The target was a bacterial DDE-type integrase/transposase/recombinase, possibly a single domain of it: QNLLNQKFNPDKPNQVWSTDFTYISIGYKKYVYLCAILDLYSRKCIAWKLSHHMDAKLACDTLELALNKRKIEETLLFHSDQGSQFKARELRKIIDDNTIMHSFSKPGYPYE

The starting binder was an antibody Fv: VH: QVQLVQSGAEVKKPGSSVKVSCKASGGTFSGRYVSWVRQAPGQGLEWMGGILSFFDVINYAQKFQGRVTITADESSAYMELSSLRSEDTAVYYCATDLPFRWPLGLFYWGQGTLVTVSS VL: DIQMTQSPSTLSASVGDRVTITCRASQNIKKLLAWYQQKPGKAPNLLIYKASTLHTGVPSRFSGSGSGTEFTLTISSLQPDDLATYYCQQGRKLITFGQGTKVEVK

Predicted structure:
């Protein structure tokens, strides 16, 4: 993950965005899912959202938030894992309606 | 400045396949979108497909879907066209963009490879 | 599937003339348009990208304009070296070239 971030350093913002889901504790035995999008130029989080559901809606809402915060003047590479939320038709529509290439990481092995 | 050098001209029979190579020197294909563009005699430019190797992004023009295979590593790109017909007689170019600014334009072009398909 | 239509297909002009070539996209491509020059027997050369940005080393008599669906390439004073075929190319959704405009000198 971070190998991609370290090896490829774009020279301006909004060339490559990376995204992933994570779990966050919000109290005793309570968790939510976080979707975050980072700009590889700055290594800073552009947008994030929380949900009780790790689903396509969360990914879509987060991507829309990022697209509303940034002007995309050239084709943007959006890099994600191969989770089903990133392969959903809803997300593909957002990608197709904008100037975005969608790149997927290679499938993980169980013991990564 | 990257320079692109392509493999030599080929003469092929209908029904066979051809694989054209493109080698980068003075740079690499890392972070660059590499395109294949062909031009039949007296005709215009026709984009066939392209690849962003490190990110495993591969795109094909619909016309060539199913007949073209594009691959690449850091220093070389390849285009293979199968089930050749006489209409595939053309000069085949590789061309590439600037790193991380695709598809901004095709900044560097190979010299072209003539593929002739005839009996 | 974004189609690019160039006009005219062939253009004859005298040295010193102002030459204008137009390119129309079937869909909004913002400013993601490039222009190429190709001389017989040679690979194309990039002239302009992002509709109006002149590529390094290209003579200043070349200029580009437009946004959305209509774009122009202008040669302010045609030179003999400009005898070539010119192509536009969209980069909004994959890559599509226009059919080309052959510029001939009278």
């Amino acid at each position: 993950q971070n190998l991609l971030n370290q090896k490829f350093n774009p020279d301006k913002p909004n060339q490559v965005w990376s995204t992933d889901f994570t779990y966050i504790s919000i109290g005793y035995k309570k968790y939510v899912y976080l979707c975050a999008i980072l700009d590889l130029y700055s290594r800073k989080c552009i947008a994030w959202k929380l949900s009780h559901h790790m689903d396509a809606k969360l990914a879509c809402d987060t991507l829309e938030l990022a697209l509303n915060k940034r002007k995309i003047e050239e084709t943007l590479l959006f890099h994600s894992d191969q989770g089903s939320q990133f392969k959903a038709r809803e997300l593909r529509k957002i990608i197709d309606d904008n100037t975005i290439m969608h790149s997927f990481s290679k499938p993980g092995y169980p013991y990564e | 400045q990257v320079q692109l050098v392509q493999s030599g001209a080929e003469v092929k029979k209908p029904g066979s396949s051809v694989k054209v190579s493109c080698k980068a020197s003075g740079g690499t294909f890392s972070g660059r979108y590499v395109s294949w563009v062909r031009q039949a005699p007296g005709q215009g430019l026709e984009w066939m497909g392209g690849i962003l190797s490190f990110f495993d992004v591969i795109n094909y023009a619909q016309k060539f879907q199913g007949r073209v295979t594009i691959t690449a590593d850091e220093s070389s790109a390849y285009m293979e066209l199968s089930s050749l017909r006489s209409e595939d007689t053309a000069v085949y170019y590789c061309a590439t963009d600037l790193p991380f600014r695709w598809p901004l334009g095709l900044f560097y072009w190979g010299q072209g490879t003539l593929v002739t398909v005839s009996s | 599937d974004i189609q690019m239509t160039q006009s005219p297909s062939t253009l004859s002009a005298s040295v010193g003339d102002r030459v204008t070539i137009t390119c129309r996209a079937s869909q909004n491509i913002k400013k993601l348009l490039a222009w190429y020059q190709q001389k017989p027997g040679k690979a194309p050369n990039l002239l302009i990208y992002k509709a109006s940005t002149l590529h390094t080393g290209v003579p200043s008599r070349f200029s580009g304009s437009g946004s959305g669906t209509e774009f122009t390439l202008t040669i302010s004073s045609l030179q003999p070296d400009d005898l070539a075929t010119y192509y536009c190319q969209q980069g909004r959704k994959l890559i599509t070239f226009g059919q080309g405009t052959k510029v001939e000198v009278k």

The site combined target strands carrying Val16, Leu77, Met101 and Ser103 with loops carrying Phe8, Glu74, Thr75 and Thr99. The heavy chain covered most of it, while the light chain reached Glu74 and Thr99. Residues are numbered sequentially along each chain, not by an antibody scheme. Every structure and binding outcome here was computed rather than measured.

## Step 1: Heavy-chain R101P + L104D

With R101P + L104D, predicted recognition of the target deteriorated sharply, and no reliable pose emerged. In CDR-H3, Arg101 had grazed the target's Lys12, Gln15 and Glu74, while Leu104 had rested against Glu74. Proline may have distorted the loop, or aspartate may have repelled the glutamate.

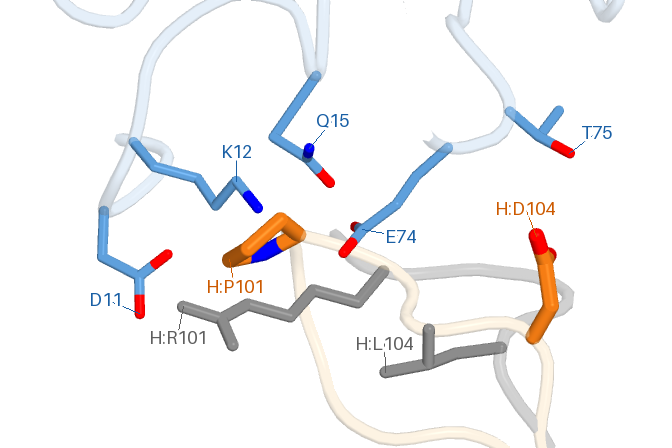
Heavy-chain R101P + L104D laid onto the earlier pose, with old side chains gray, new ones orange, and target residues, including Lys12 and Glu74, blue. In every panel, a dashed line is a polar contact in that particular model; the text follows the consensus of the predictions, so the two can differ.

## Step 2: Heavy-chain Y33F + V57F

Following Y33F + V57F, the target was predicted to be bound far worse than by the baseline, with no dependable pose. Both original residues had touched the target's Met101, and Val57 also met Ser103. Either the lost hydroxyl at 33 or the extra bulk at 57 could have been responsible.

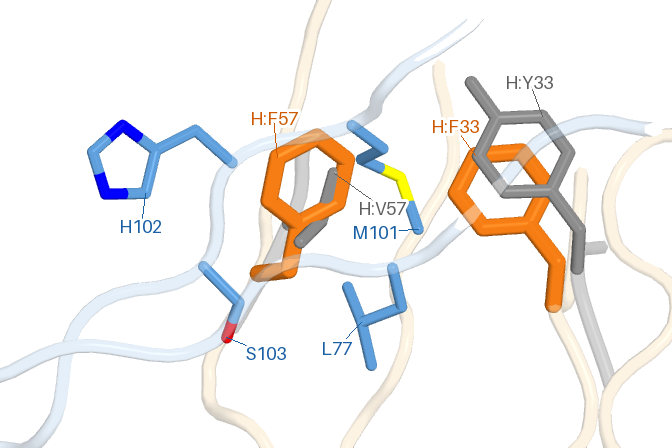
Heavy-chain Y33F + V57F near target Leu77, Met101 and Ser103.

## Step 3: Heavy-chain R101Y

R101Y, compared with the baseline, produced far looser predicted binding. The complex could no longer be placed confidently, a change that Arg101's faint contacts did not explain. A flexible, positive side chain may have suited the neighborhood of target Glu74 better than a neutral ring.

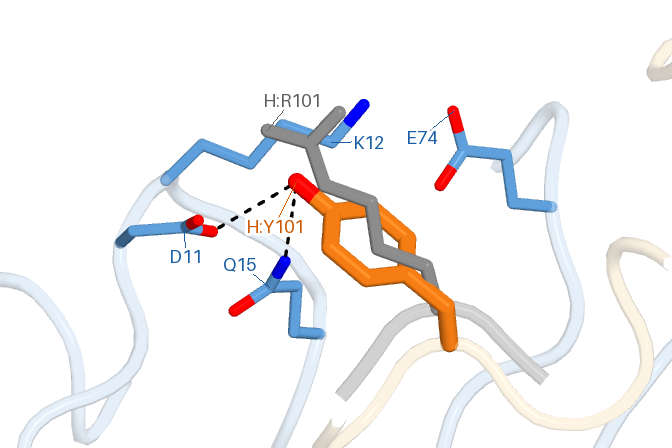
Heavy-chain R101Y near target Asp11, Lys12, Gln15 and Glu74.

## Step 4: Heavy-chain R101Y + L104H

When R101Y + L104H was made, modelled recognition fell steeply, again without a trustworthy pose. Histidine replaced the leucine lying against target Glu74. Since R101Y had been enough to do this alone, the step showed only that histidine did not rescue it.

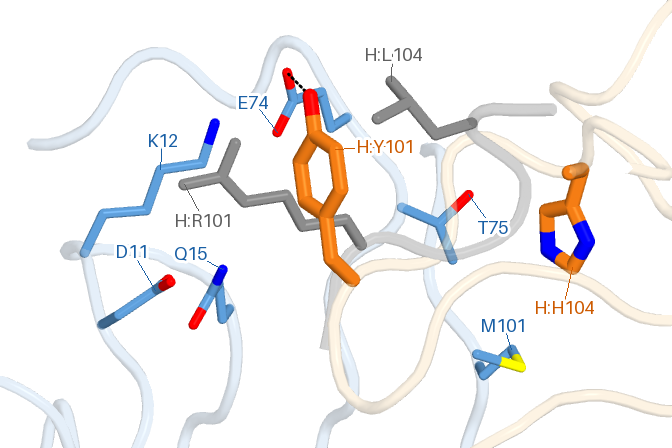
Heavy-chain R101Y + L104H near target Lys12, Glu74 and Thr75.

## Step 5: Heavy-chain G31N + F55W

After G31N + F55W, the target was predicted to be bound better than by the baseline. Asn31 lay against the target's Phe8, which glycine had only brushed. Phe55 had touched target Leu4, Leu77 and Ser103; Trp55 instead covered Val16, Leu77 and His79, keeping the backbone hydrogen bond to Ser103. The larger ring plausibly filled this mostly hydrophobic patch more completely.

Elsewhere, heavy-chain Asp56 reached target Lys106, heavy-chain Phe100 reached Asn9, and heavy-chain Trp102 hydrogen-bonded to the backbone of Gln15. Both edits entered the baseline.

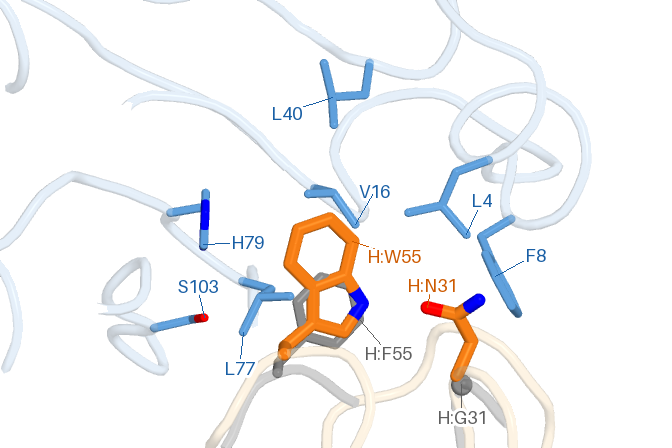
Heavy-chain G31N + F55W near target Phe8, Val16, Leu77 and His79.

## Step 6: Heavy-chain L104D + light-chain R92K

L104D + R92K gave much weaker predicted binding than the baseline and left the pose uncertain. Heavy-chain Leu104 had packed against target Glu74, and light-chain Arg92 against Thr99. As in step 1, an acid next to Glu74 was a plausible culprit, though the shorter lysine may also have contributed.

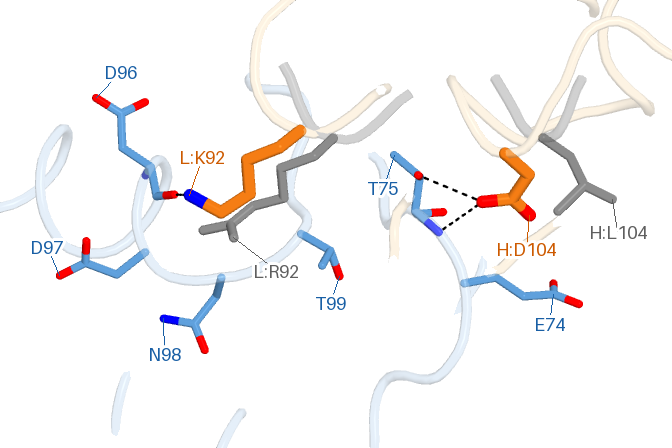
Heavy-chain L104D + light-chain R92K near target Glu74, Asp97 and Thr99.

## Step 7: Heavy-chain W55F

With the reversion W55F, predicted recognition deteriorated greatly, and no convincing pose remained. This isolated the tryptophan: Asn31 could not sustain the earlier gain without the large ring over target Val16, Leu77 and His79. The contacts did not explain why phenylalanine had supported a pose in the starting design but not here.

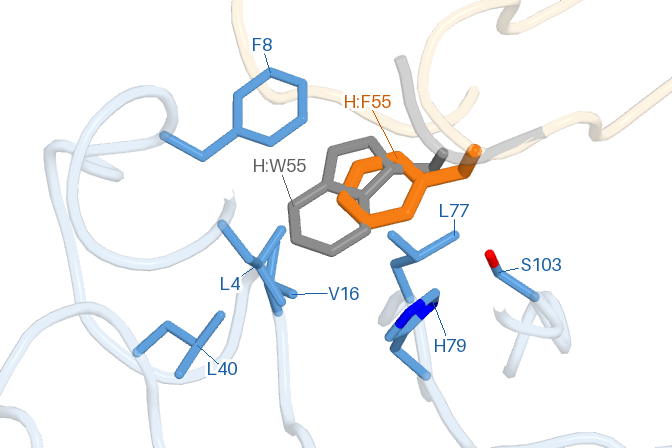
Heavy-chain W55F near target Val16, Leu77, His79 and Ser103.

## Step 8: Heavy-chain N31F + R101K

Following N31F + R101K, modelled binding was far worse than the baseline's, with no settled pose. Asn31 had sat against target Phe8, and Arg101 by now formed a salt bridge with Glu74, despite the like charge of nearby Lys12. Phenylalanine may have crowded Phe8, or lysine may have been a poor stand-in for arginine.

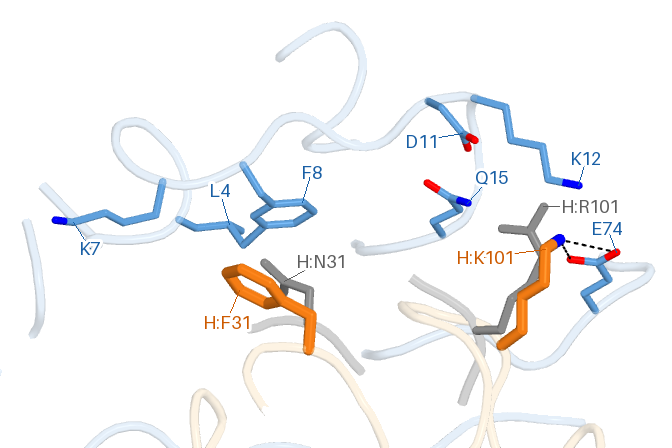
Heavy-chain N31F + R101K near target Phe8, Lys12 and Glu74.

## Step 9: Heavy-chain F54Y + D56N

F54Y + D56N, set against the baseline, produced tighter predicted binding, and both edits were carried forward. Phe54 had touched the target's Phe8, whereas Tyr54 made no lasting contact. Asn56 lay against target Lys106, just as the aspartate had. The contacts offered no clear reason for the gain, and neither edit could be credited alone.

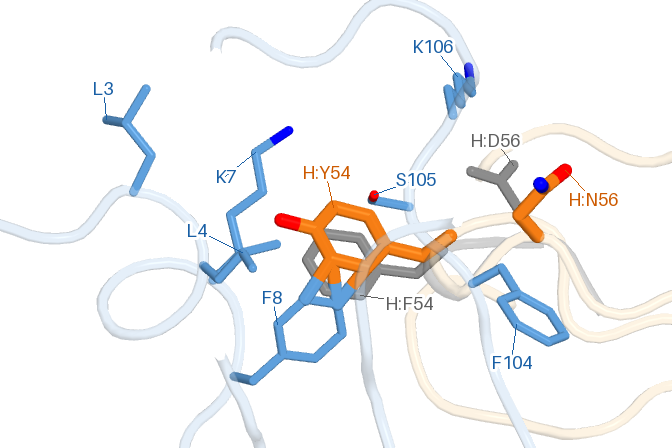
Heavy-chain F54Y + D56N near target Lys7, Phe8, Phe104 and Lys106.

## Step 10: Heavy-chain W55F + R101N

Once W55F + R101N was made, computed recognition dropped heavily, and the pose became unreliable. The pair shrank the ring over target Val16, Leu77 and His79 and removed the charge that paired with Glu74. W55F alone had been similarly costly, so the asparagine's share was unknown.

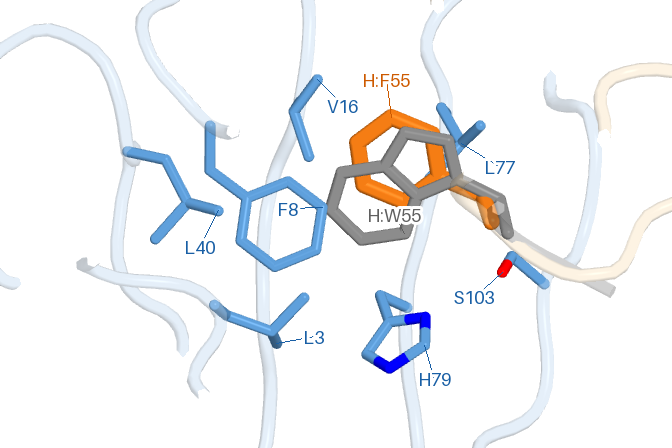
Heavy-chain W55F near target Val16, Leu77 and His79.

## Step 11: Heavy-chain Y54H + R101L

After Y54H + R101L, the target was predicted to be bound worse than by the baseline. His54 regained contact with target Phe8, but Leu101 merely skimmed Glu74, and heavy-chain Leu104 lost its hold on that same residue. The missing salt bridge was the likelier cost, although the edits were not separated.

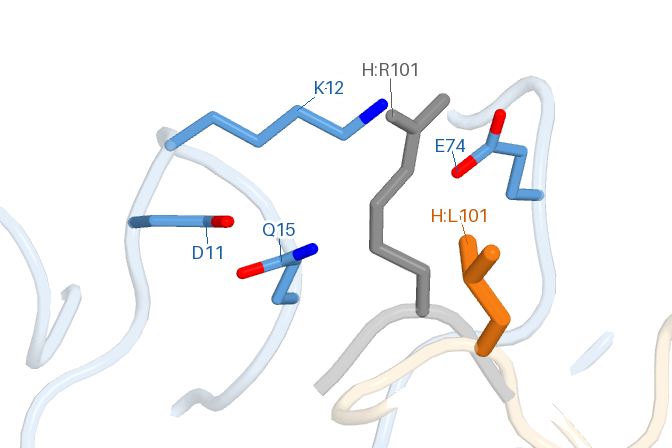
Heavy-chain R101L near target Lys12, Gln15 and Glu74.

## Step 12: Heavy-chain R101Q + L104Y

R101Q + L104Y yielded looser predicted binding than the baseline. Gln101 gave up the salt bridge and only brushed target Gln15, while Tyr104 hardly reached Glu74. Heavy-chain Trp102 also stopped packing against target Thr75, and light-chain Lys50 against Glu74, suggesting that the fit around this target loop had slackened.

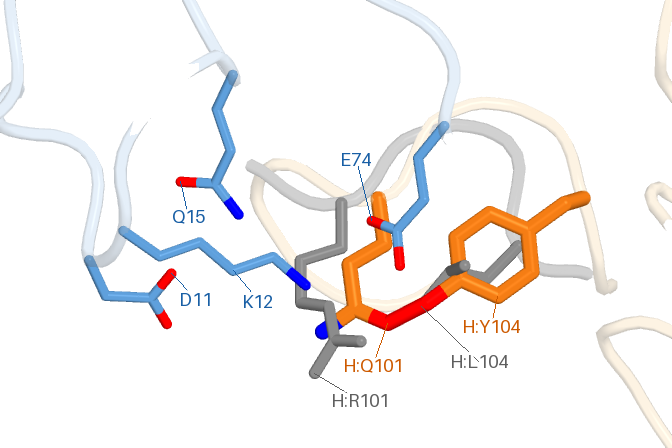
Heavy-chain R101Q + L104Y near target Gln15 and Glu74.

## Step 13: Heavy-chain R101I

With R101I, predicted recognition deteriorated. Isoleucine made no stable target contact, and heavy-chain Leu104 again left target Glu74. A new contact between heavy-chain Pro103 and target Met101 did not compensate. This single edit suggested that pairing with Glu74 was worth more than escaping the repulsion from Lys12.

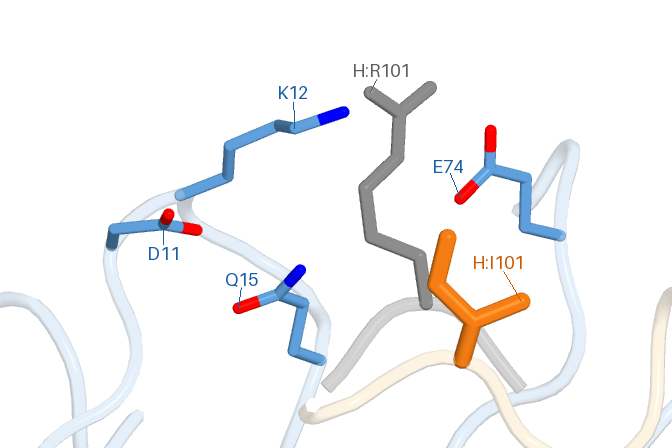
Heavy-chain R101I near target Asp11, Lys12 and Glu74.

## Step 14: Heavy-chain R101K + light-chain K93L

Following R101K + K93L, the target was expected to be bound worse than by the baseline. Heavy-chain Lys101 kept both the salt bridge to Glu74 and the proximity to Lys12, while light-chain Leu93 lost the lysine's glancing contact with target Asp96. Preserving the bridge was therefore not enough. Arginine's broader charged group may have mattered, or the positive charge near Asp96.

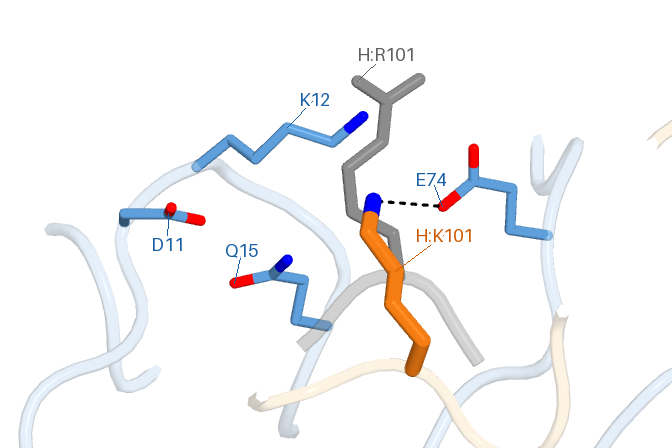
Heavy-chain R101K near target Lys12 and Glu74.

## Step 15: Heavy-chain Y54T

Y54T produced predicted binding about equivalent to the baseline's, and tyrosine stayed. Thr54 touched the target's Lys7, where Tyr54 had no persistent partner. That such different side chains performed alike suggested this position carried little of the interface.

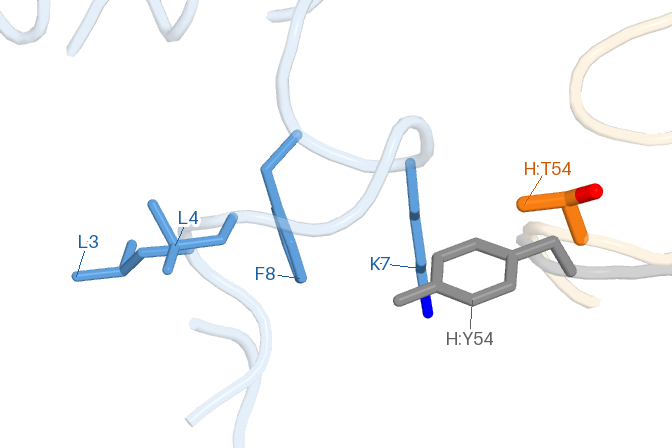
Heavy-chain Y54T near target Leu4, Lys7 and Phe8.

## Step 16: Heavy-chain P103L

When P103L was made, predicted recognition improved greatly, and the edit joined the baseline. Pro103 had scarcely touched target Thr75, whereas Leu103 packed against Met101, a contact that heavy-chain Trp102 gave up. Heavy-chain Pro99 also reached target Lys7, and light-chain Arg92 hydrogen-bonded to the backbone of Asp96. Leucine is a natural hydrophobic partner for methionine, and removing proline may also have let CDR-H3 settle more closely.

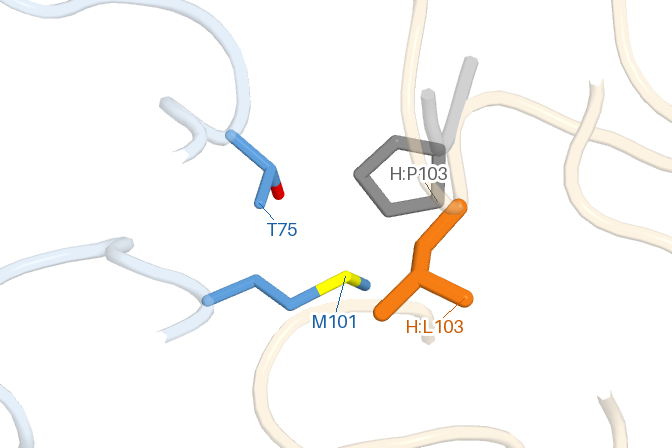
Heavy-chain P103L near target Thr75 and Met101.

## Step 17: Heavy-chain G26T + Y33N

After G26T + Y33N, modelled binding was worse than the baseline's. Gly26's backbone hydrogen bond to target Asn5 and Tyr33's contact with Met101 both vanished, with no steady replacements.

Heavy-chain Arg101 switched its salt bridge from Glu74 to Asp11 and lay against Lys12. Heavy-chain Trp102 gained target Val16, but heavy-chain Leu52 lost Leu77 and heavy-chain Phe100 lost Lys7. The binder appeared to have shifted, and either edit could have caused it.

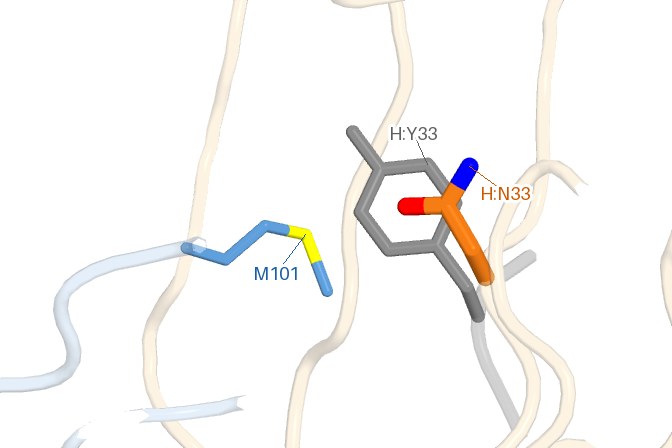
Heavy-chain Y33N beside target Met101.

## The resulting design

The best design came from step 16 and carried heavy-chain G31N + F54Y + F55W + D56N + P103L: VH: QVQLVQSGAEVKKPGSSVKVSCKASGGTFSNRYVSWVRQAPGQGLEWMGGILSYWNVINYAQKFQGRVTITADESSAYMELSSLRSEDTAVYYCATDLPFRWLLGLFYWGQGTLVTVSS VL: DIQMTQSPSTLSASVGDRVTITCRASQNIKKLLAWYQQKPGKAPNLLIYKASTLHTGVPSRFSGSGSGTEFTLTISSLQPDDLATYYCQQGRKLITFGQGTKVEVK

Its interface was modelled with confidence, and its predicted binding was far better than the starting antibody's.

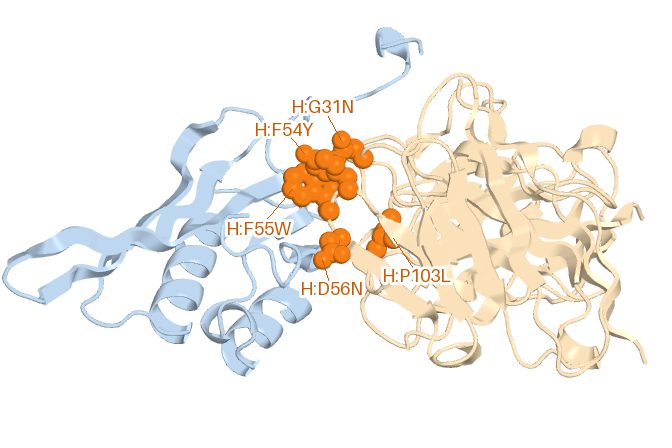
The whole final complex, with the target pale blue, the binder pale orange, and side chains that differ from the start as orange spheres.

## What this target wants

The predictions favored hydrophobic cover for the target's strands. The clearest cases were heavy-chain Trp55 over Val16, Leu77 and His79, and heavy-chain Leu103 against Met101, which heavy-chain Tyr33 and Val57 also touched. Heavy-chain Phe100 spread over target Lys7 to Pro10, and heavy-chain Trp102 over Thr75 to Leu77, though neither was varied.

Around that core, the predictions favored polar partners. Target Glu74 paired with heavy-chain Arg101 and light-chain Lys50, with heavy-chain Leu104 alongside. Heavy-chain Asn31 and Asn56 hydrogen-bonded to the target backbone at Lys7 and Phe104, and light-chain Arg92 did so at Asp96 and Asp97. Heavy-chain position 54 accepted tyrosine or threonine about equally.

On the heavy chain, the predictions argued most directly against shrinking Trp55 to phenylalanine or replacing Arg101, for which every variant did worse. They also discouraged an acid at 104 and changes to Tyr33, although those edits were only ever tried alongside others.